# Designing a minibinder for the strand edge of a FeoA domain

A methionine sat on a helix beside an open strand edge, forming a hydrophobic patch with several nearby leucines. This was the site on the target, a FeoA domain-containing protein from Desulfovibrionales, and its partner was a 71-residue minibinder. All structures here were modeled, so every binding effect is a prediction rather than a measurement.

Target sequence: MGAYPLNHFPSGSKVTISSLNAGNGARSKLYAMGLTPGTSIEITSCGGGPCRMKVRNSELVLGQGLASKILAFSSE

Starting binder: GEVWVDDDGNIDLFYEADKGGKNYFHALNRKKFKSEEEIVERVREIFKDAPELSEKSKEEIVRAVREAWRQ

Structure prediction before any mutation:
Amino acid sequence: MGAYPLNHFPSGSKVTISSLNAGNGARSKLYAMGLTPGTSIEITSCGGGPCRMKVRNSELVLGQGLASKILAFSSE
Amino acid sequence: GEVWVDDDGNIDLFYEADKGGKNYFHALNRKKFKSEEEIVERVREIFKDAPELSEKSKEEIVRAVREAWRQ
Repeated sequence: MGAYPLNHFPSGSKVTISSLNAGNGARSKLYAMGLTPGTSIEITSCGGGPCRMKVRNSELVLGQGLASKILAFSSE
Repeated sequence: GEVWVDDDGNIDLFYEADKGGKNYFHALNRKKFKSEEEIVERVREIFKDAPELSEKSKEEIVRAVREAWRQ
């Protein structure tokens, strides 16, 4: 199973973050919110609009431009 | 909210809602927009998914996006 952009996965997917290929400023913000390599998250929706996910105890809404730069693989 | 031009030349937009329980983060590629008004229109579409933002906050964000566009 390879790593795919976050916007590849259907709603409800549980994924493990592999890499964040965003610029340094964006990556720093994402890390501060807990979105780091090795972290497992649940994607609540990602069809056609922004990707919504639960990270720690917060909801994170990412535009498609950022979601496409974050690679993850499916978790069980 | 925070608006800045990142290392890739994108206009990054970050804002918090619901006392930090909901966070929004968008990176807008300036090369995909033909005009300042086009990128502002995209930002207003983004606001449709963030009903928690006041009109004052929305105006501040739009102003910051226009400034970032002009860089």

The binder's third strand ran along that edge, with G21, N23 and F25 making backbone hydrogen bonds across target E59, V61 and G63. Binder F14 lay against the methionine, target M33, and binder E2 formed a salt bridge with target K29. Every replacement below was made in the binder.

## The strands facing the target

The sequence containing Y24A was predicted to bind more loosely than the starting design. Binder Y24, on the third strand, had rested against target V61, and with alanine there the complex could not be modeled reliably. A methyl group was probably too small to cover the valine.

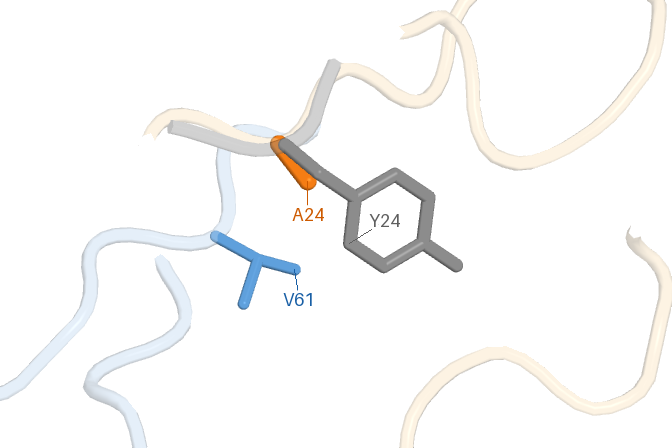
Y24A beside target V61, with the old side chain in gray, the new one in orange and the target in blue. Each close-up shows one of several predicted models, with close polar atoms joined by dashes; only those that persist from model to model count as bonds in the text.

Predicted binding dropped sharply with F14E. On the second strand, the phenylalanine had touched target M33, whereas the mutant found no dependable placement. A carboxylate is costly to strip of water, which likely made it a poor neighbor for methionine.

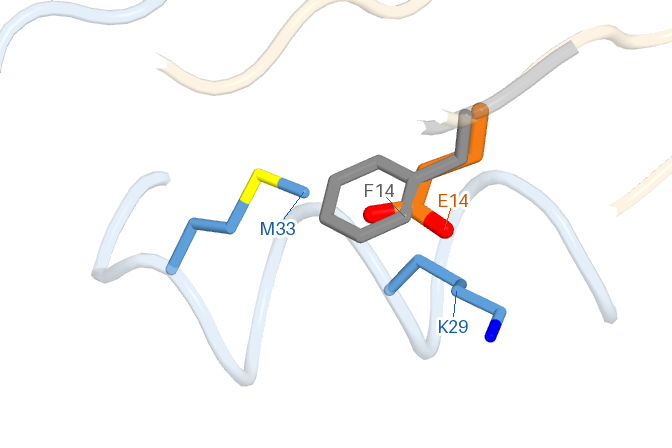
F14E with target K29 and M33.

Once F25W was introduced, the binder was predicted to be neither tighter nor weaker. Binder F25 had nestled among target A26, K29, L30, L62 and L66. Tryptophan kept those neighbors and the backbone bonds, and also reached target M33. The pocket apparently had room for a larger ring without rewarding it, and phenylalanine stayed.

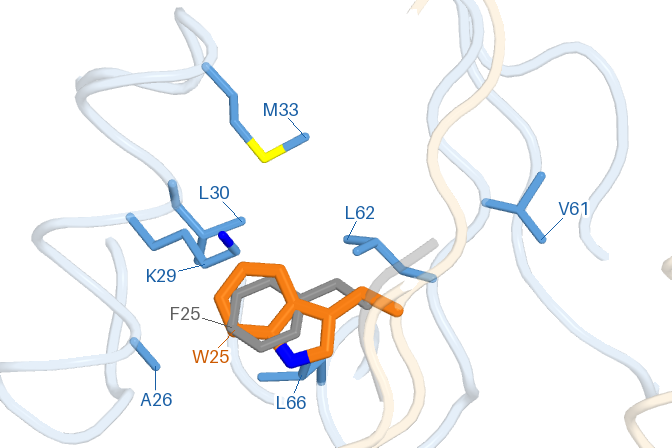
F25W among target A26, K29, L30, M33, L62 and L66.

## The first loop and the pairing strand

Carrying D8Q, the binder was expected to attach more firmly. The loop aspartate had only grazed target G23 and K69. Glutamine lay against target A22 and G23 and hydrogen-bonded to target K69 and the N21 backbone, plausibly because it is longer and can donate hydrogen bonds as well as accept them.

Nearby, binder W4, D6 and D7 gained contacts with target G25, G23 and N24, respectively, while binder F14 and G20 lost theirs with target M33 and S58. This mutant became the parent sequence, the best so far and the basis for further replacements.

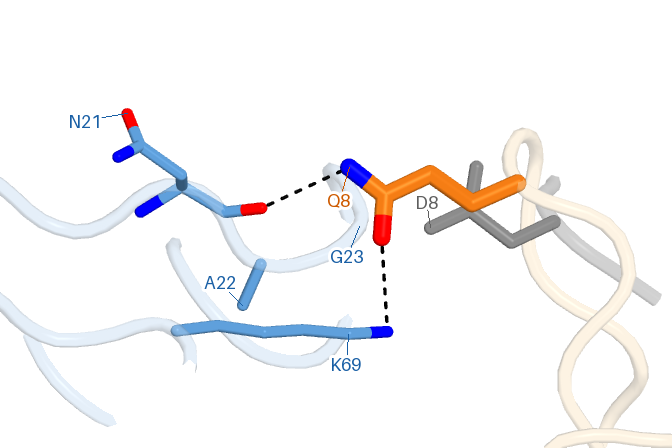
D8Q with target N21, A22, G23 and K69.

The sequence containing D7N and N23G was predicted to bind far more loosely, and it gave no trustworthy complex. Binder D7 had hydrogen-bonded to target N24, while binder N23 had touched target M33 and paired with the target's E59 and V61 backbone. Glycine's flexibility may have unsettled the strand, but the two effects could not be separated.

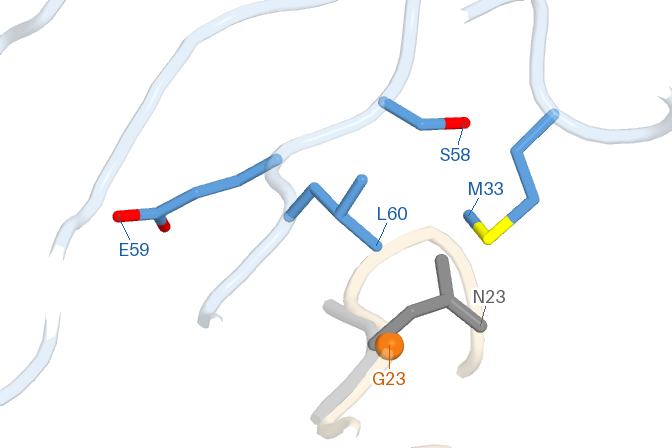
N23G with target M33, S58, E59 and L60.

Given Y24A, now on the parent sequence carrying Q8, computed binding fell steeply. Alanine hardly reached target V61, which the tyrosine had covered. Binder K22 picked up a contact with that valine, but evidently could not stand in for the ring.

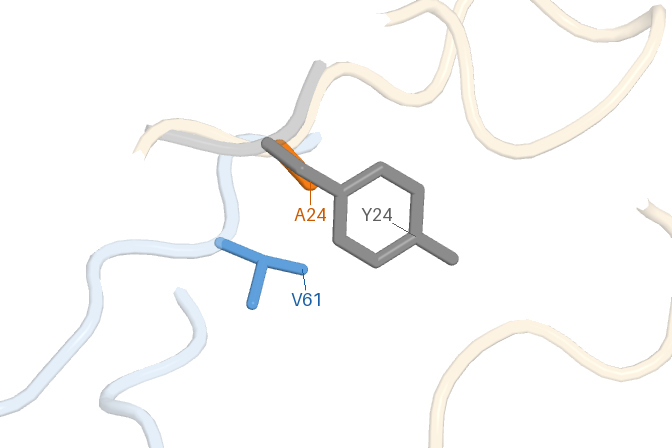
Y24A opposite target V61.

Once K22V and H26Y were introduced on the third strand, the design became a tighter binder in the prediction. Binder K22 had lain against target E59, but also near the like charge of target R52. Valine, which suits strands, kept the contact without that repulsion. Tyrosine sat over target G63, as histidine had.

Binder Q8 gained a hydrogen bond to the target G23 backbone, binder D6 lost contact with that glycine, and binder F14 returned to target M33. Both replacements entered the parent sequence, although this mutant could not apportion the credit.

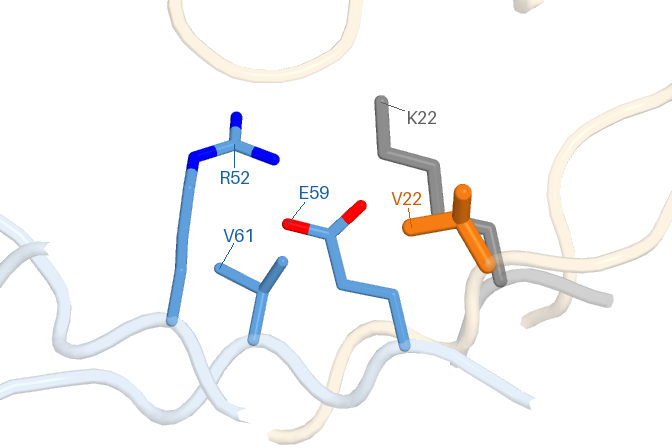
K22V with target R52, E59 and V61.

Carrying A27S, the binder was expected to hold about as firmly as before. Either small side chain touched target L66 from the third strand. Binder Q8 lost its contacts with target G23, and binder W4 left target K29, at no apparent cost. Alanine was retained.

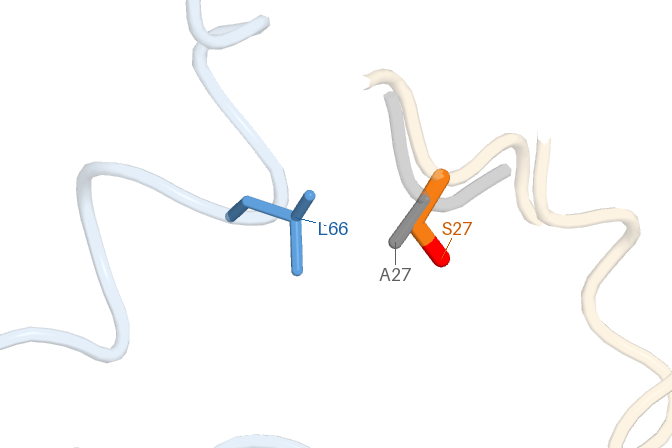
A27S next to target L66.

## Around the leucines and the methionine

The sequence containing F25K and A27L was predicted to bind much more loosely, with no reliable bound arrangement. Binder F25 had filled the leucine-lined pocket, and binder A27 had met target L66. Burying a lysine's charge was a likely penalty, though the bulkier leucine may also have caused crowding.

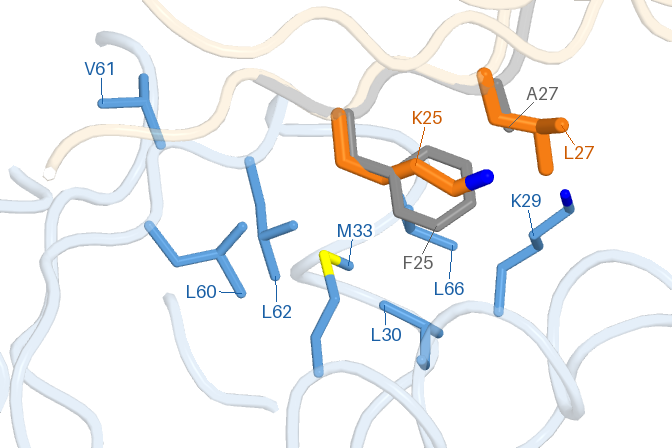
F25K and A27L with target K29, L30, M33, L60, L62 and L66.

With N23M and F25V together, predicted binding dropped. Both new side chains reached target L60 and kept their backbone pairing, but valine missed target A26 and K29, and binder V22 lost target E59. Poorer coverage of the target helix was a plausible cause, though the methionine could have contributed.

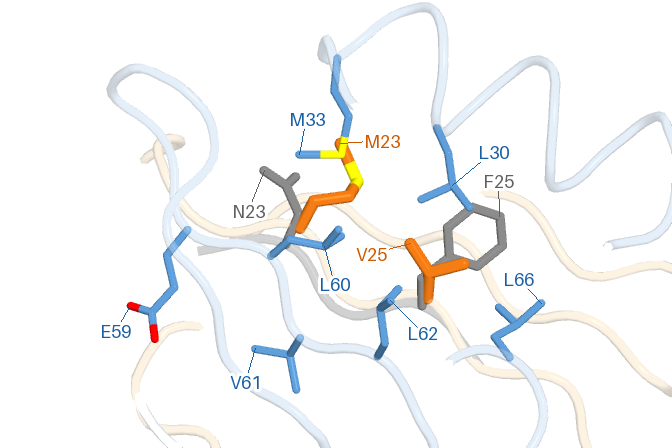
F25V and N23M with target L30, M33, E59, L60, L62 and L66.

Once Y26H restored the original histidine, the design became a weaker binder in the model. Both rings lay on target G63, so the contacts did not explain the difference. Because binder V22 remained, this reversal did indicate that the tyrosine contributed in its own right, perhaps through its broader surface.

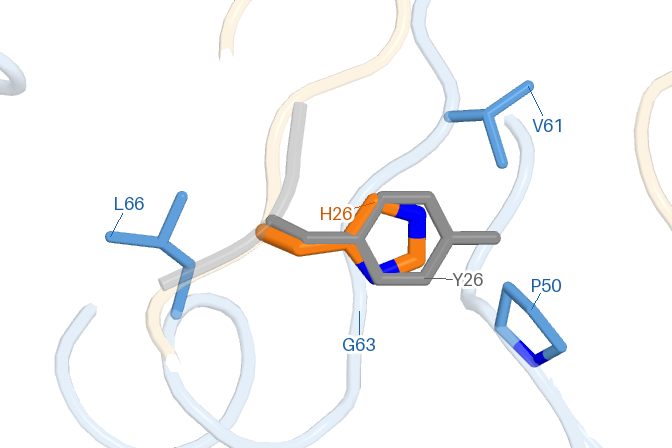
Y26H with target P50, V61, G63 and L66.

Carrying F14L, the binder was predicted to attach more firmly. Leucine touched target K29 and M33, just as phenylalanine did in the parent sequence. With the partners unchanged, the reason was uncertain, but leucine may have fitted those long, flexible side chains better than a flat ring. L14 was carried forward.

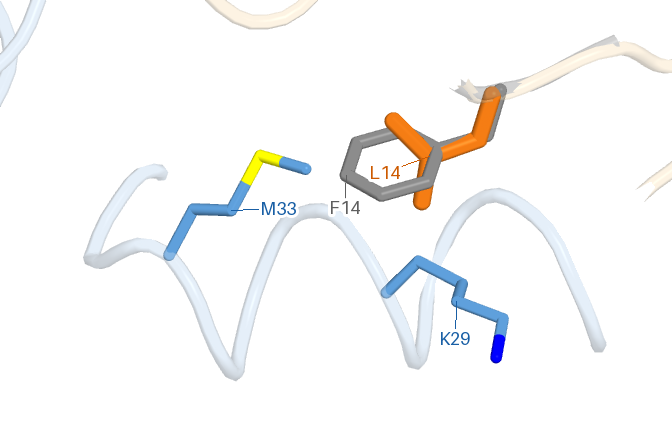
F14L against target K29 and M33.

## Along the third strand

The sequence containing Y24A was predicted to bind far more loosely than this updated parent sequence. Contact with target V61 nearly vanished, and nothing else shifted notably. That strengthened the inference that the tyrosine mattered by covering the valine.

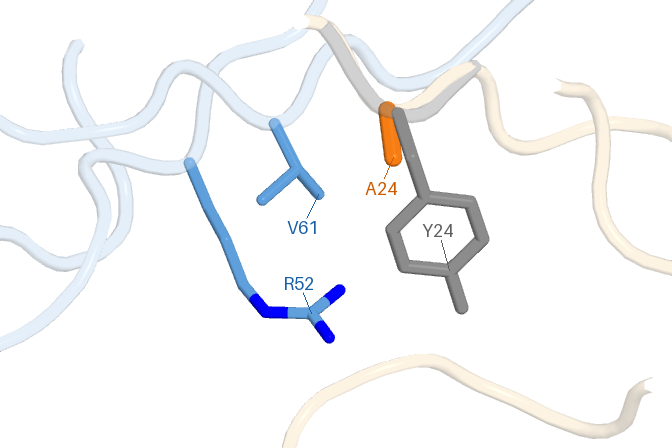
Y24A with target R52 and V61.

Given N23K together with Y24A, computed binding dropped, though less severely than with Y24A alone. Lysine preserved the asparagine's backbone bonds and its contact with target M33, while alanine again fell short of target V61. Binder F25 gained target M33 and binder Y26 gained target P50, which may have softened the loss. In the loop, however, binder D7 no longer nestled against target N24, and binder Q8 lost its bonds to target N21 and K69.

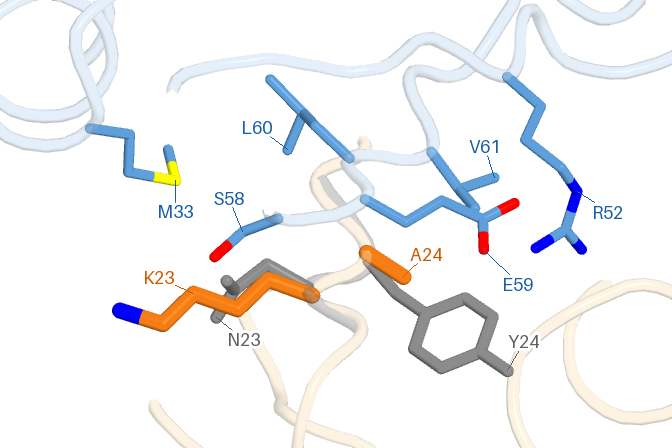
N23K and Y24A with target M33, R52, E59, L60 and V61.

Once A27S was introduced alongside L14, the binder's predicted grip was essentially unchanged. Serine again matched alanine's contact with target L66, and its hydroxyl seemed to add nothing. Binder D7 lost its hydrogen bonds to target N24 and its contact with target G23, suggesting that these were not decisive. The parent sequence kept alanine.

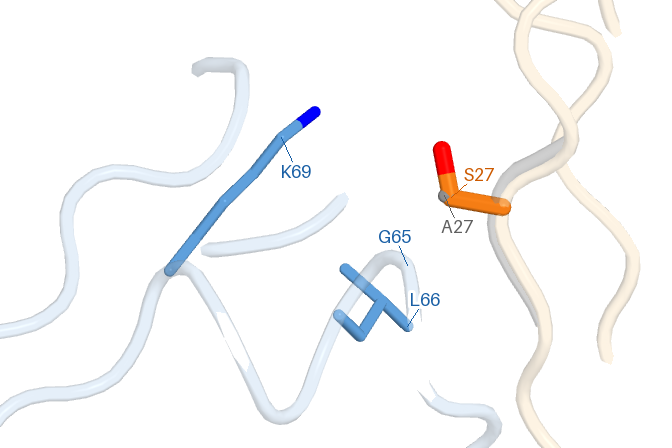
A27S with target G65, L66 and K69.

## The periphery and the hydrophobic patch

Carrying E41A, the binder was expected to attach with about equal firmness. This position lay in its first helix, where neither glutamate nor alanine made lasting contact with the target. The replacement was not kept.

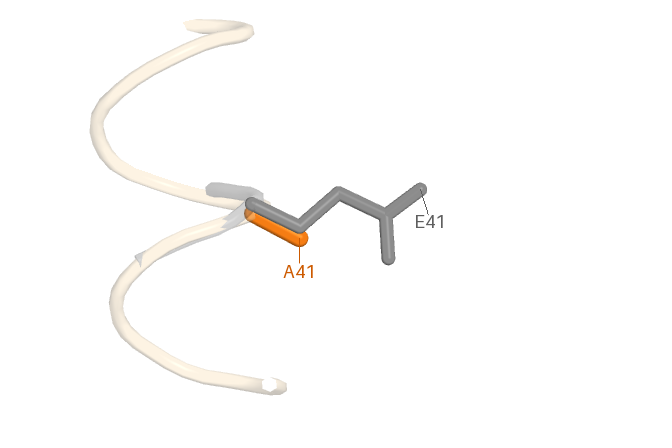
E41A, with no target residue near enough to draw.

The sequence containing F25M bound with roughly unchanged tightness in the prediction. Methionine retained target A26, L30 and L66 and the backbone bonds, but gave up target K29 and L62. Binder W4 meanwhile gained target G25 and A26. A long, nonpolar side chain thus seemed an adequate substitute for a ring, although the parent sequence kept phenylalanine.

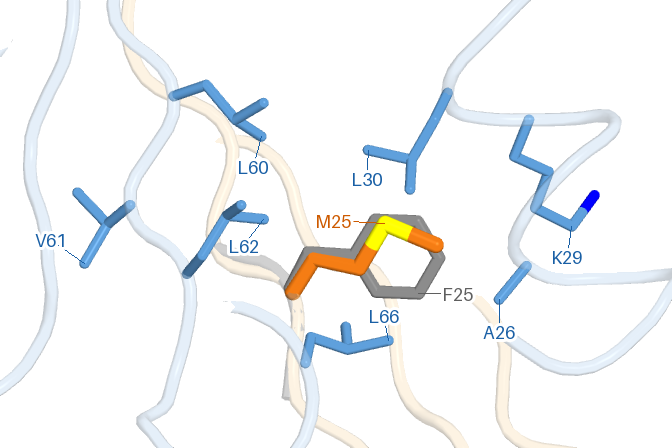
F25M among target A26, K29, L30, L60, L62 and L66.

Given E52D, predicted binding rose. The glutamate, in a binder loop, had only brushed target R52, and the shorter aspartate made no persistent contact at all. The contacts therefore offered no explanation, and an effect on the binder's own loop was only a guess. D52 joined the parent sequence.

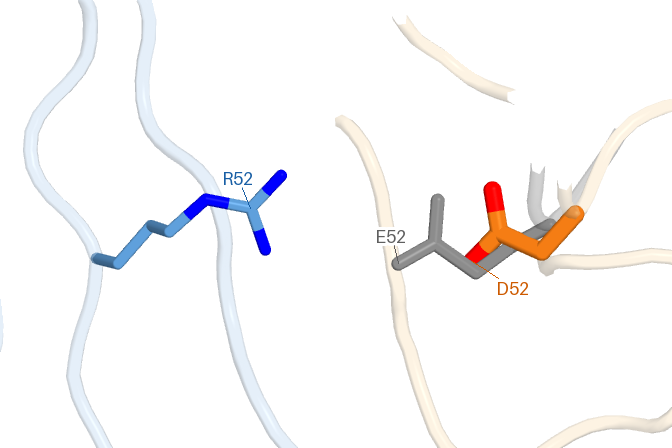
Binder replacement E52D with target R52.

Once L14I was introduced, the binder was predicted to become weaker. Isoleucine still met target K29 and M33, while binder Q8 lost contact with target A22. Since the two side chains are isomers, shape probably mattered, with isoleucine's branch nearer the backbone fitting less well. Leucine stayed.

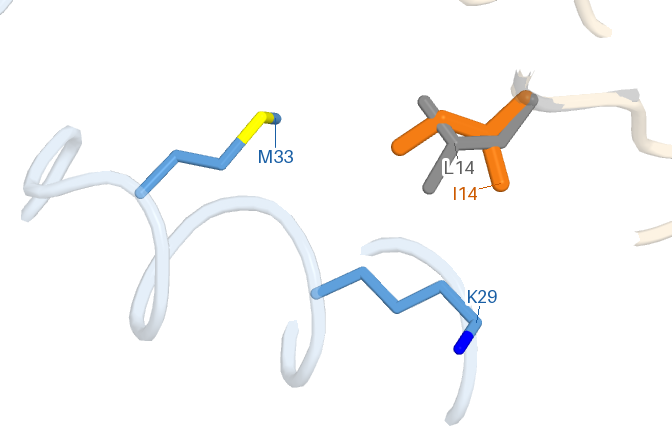
L14I against target K29 and M33.

## The whole interface

The best design carried D8Q, F14L, K22V, H26Y and E52D. It was predicted to bind far better than the starting design, and its interface was modeled with confidence.

Final binder: GEVWVDDQGNIDLLYEADKGGVNYFYALNRKKFKSEEEIVERVREIFKDAPDLSEKSKEEIVRAVREAWRQ

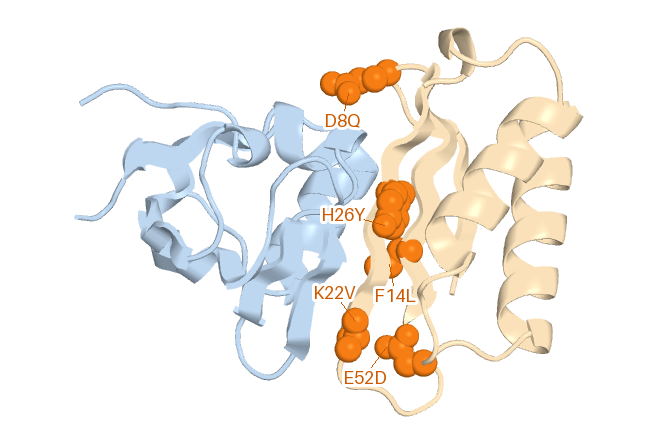
The final complex, with the target in pale blue, the binder in pale orange and side chains that differ from the start as orange spheres.

The predictions favored a binder strand paired with the backbone of target E59, V61 and G63, with substantial side chains covering the surface alongside it. Binder position 25 suited a large or long hydrophobic residue, with phenylalanine, tryptophan and methionine faring alike. Tyrosine was preferred to alanine at binder 24, over target V61, and to histidine at binder 26, over target G63. Small alanine or serine served at binder 27.

Beside that strand, the predictions favored leucine at binder 14, against target K29 and M33, and glutamine at binder 8, reaching target K69 and the backbone around target N21. Valine at binder 22 avoided a like charge near target R52, but its benefit was seen only alongside H26Y. Aspartate at binder 52 helped for no visible reason.

The clearest things to avoid in the binder were alanine at 24 and glutamate at 14, followed by isoleucine at 14. Glycine at 23 and lysine or valine at 25 also looked unfavorable, though each was tried only with a second replacement.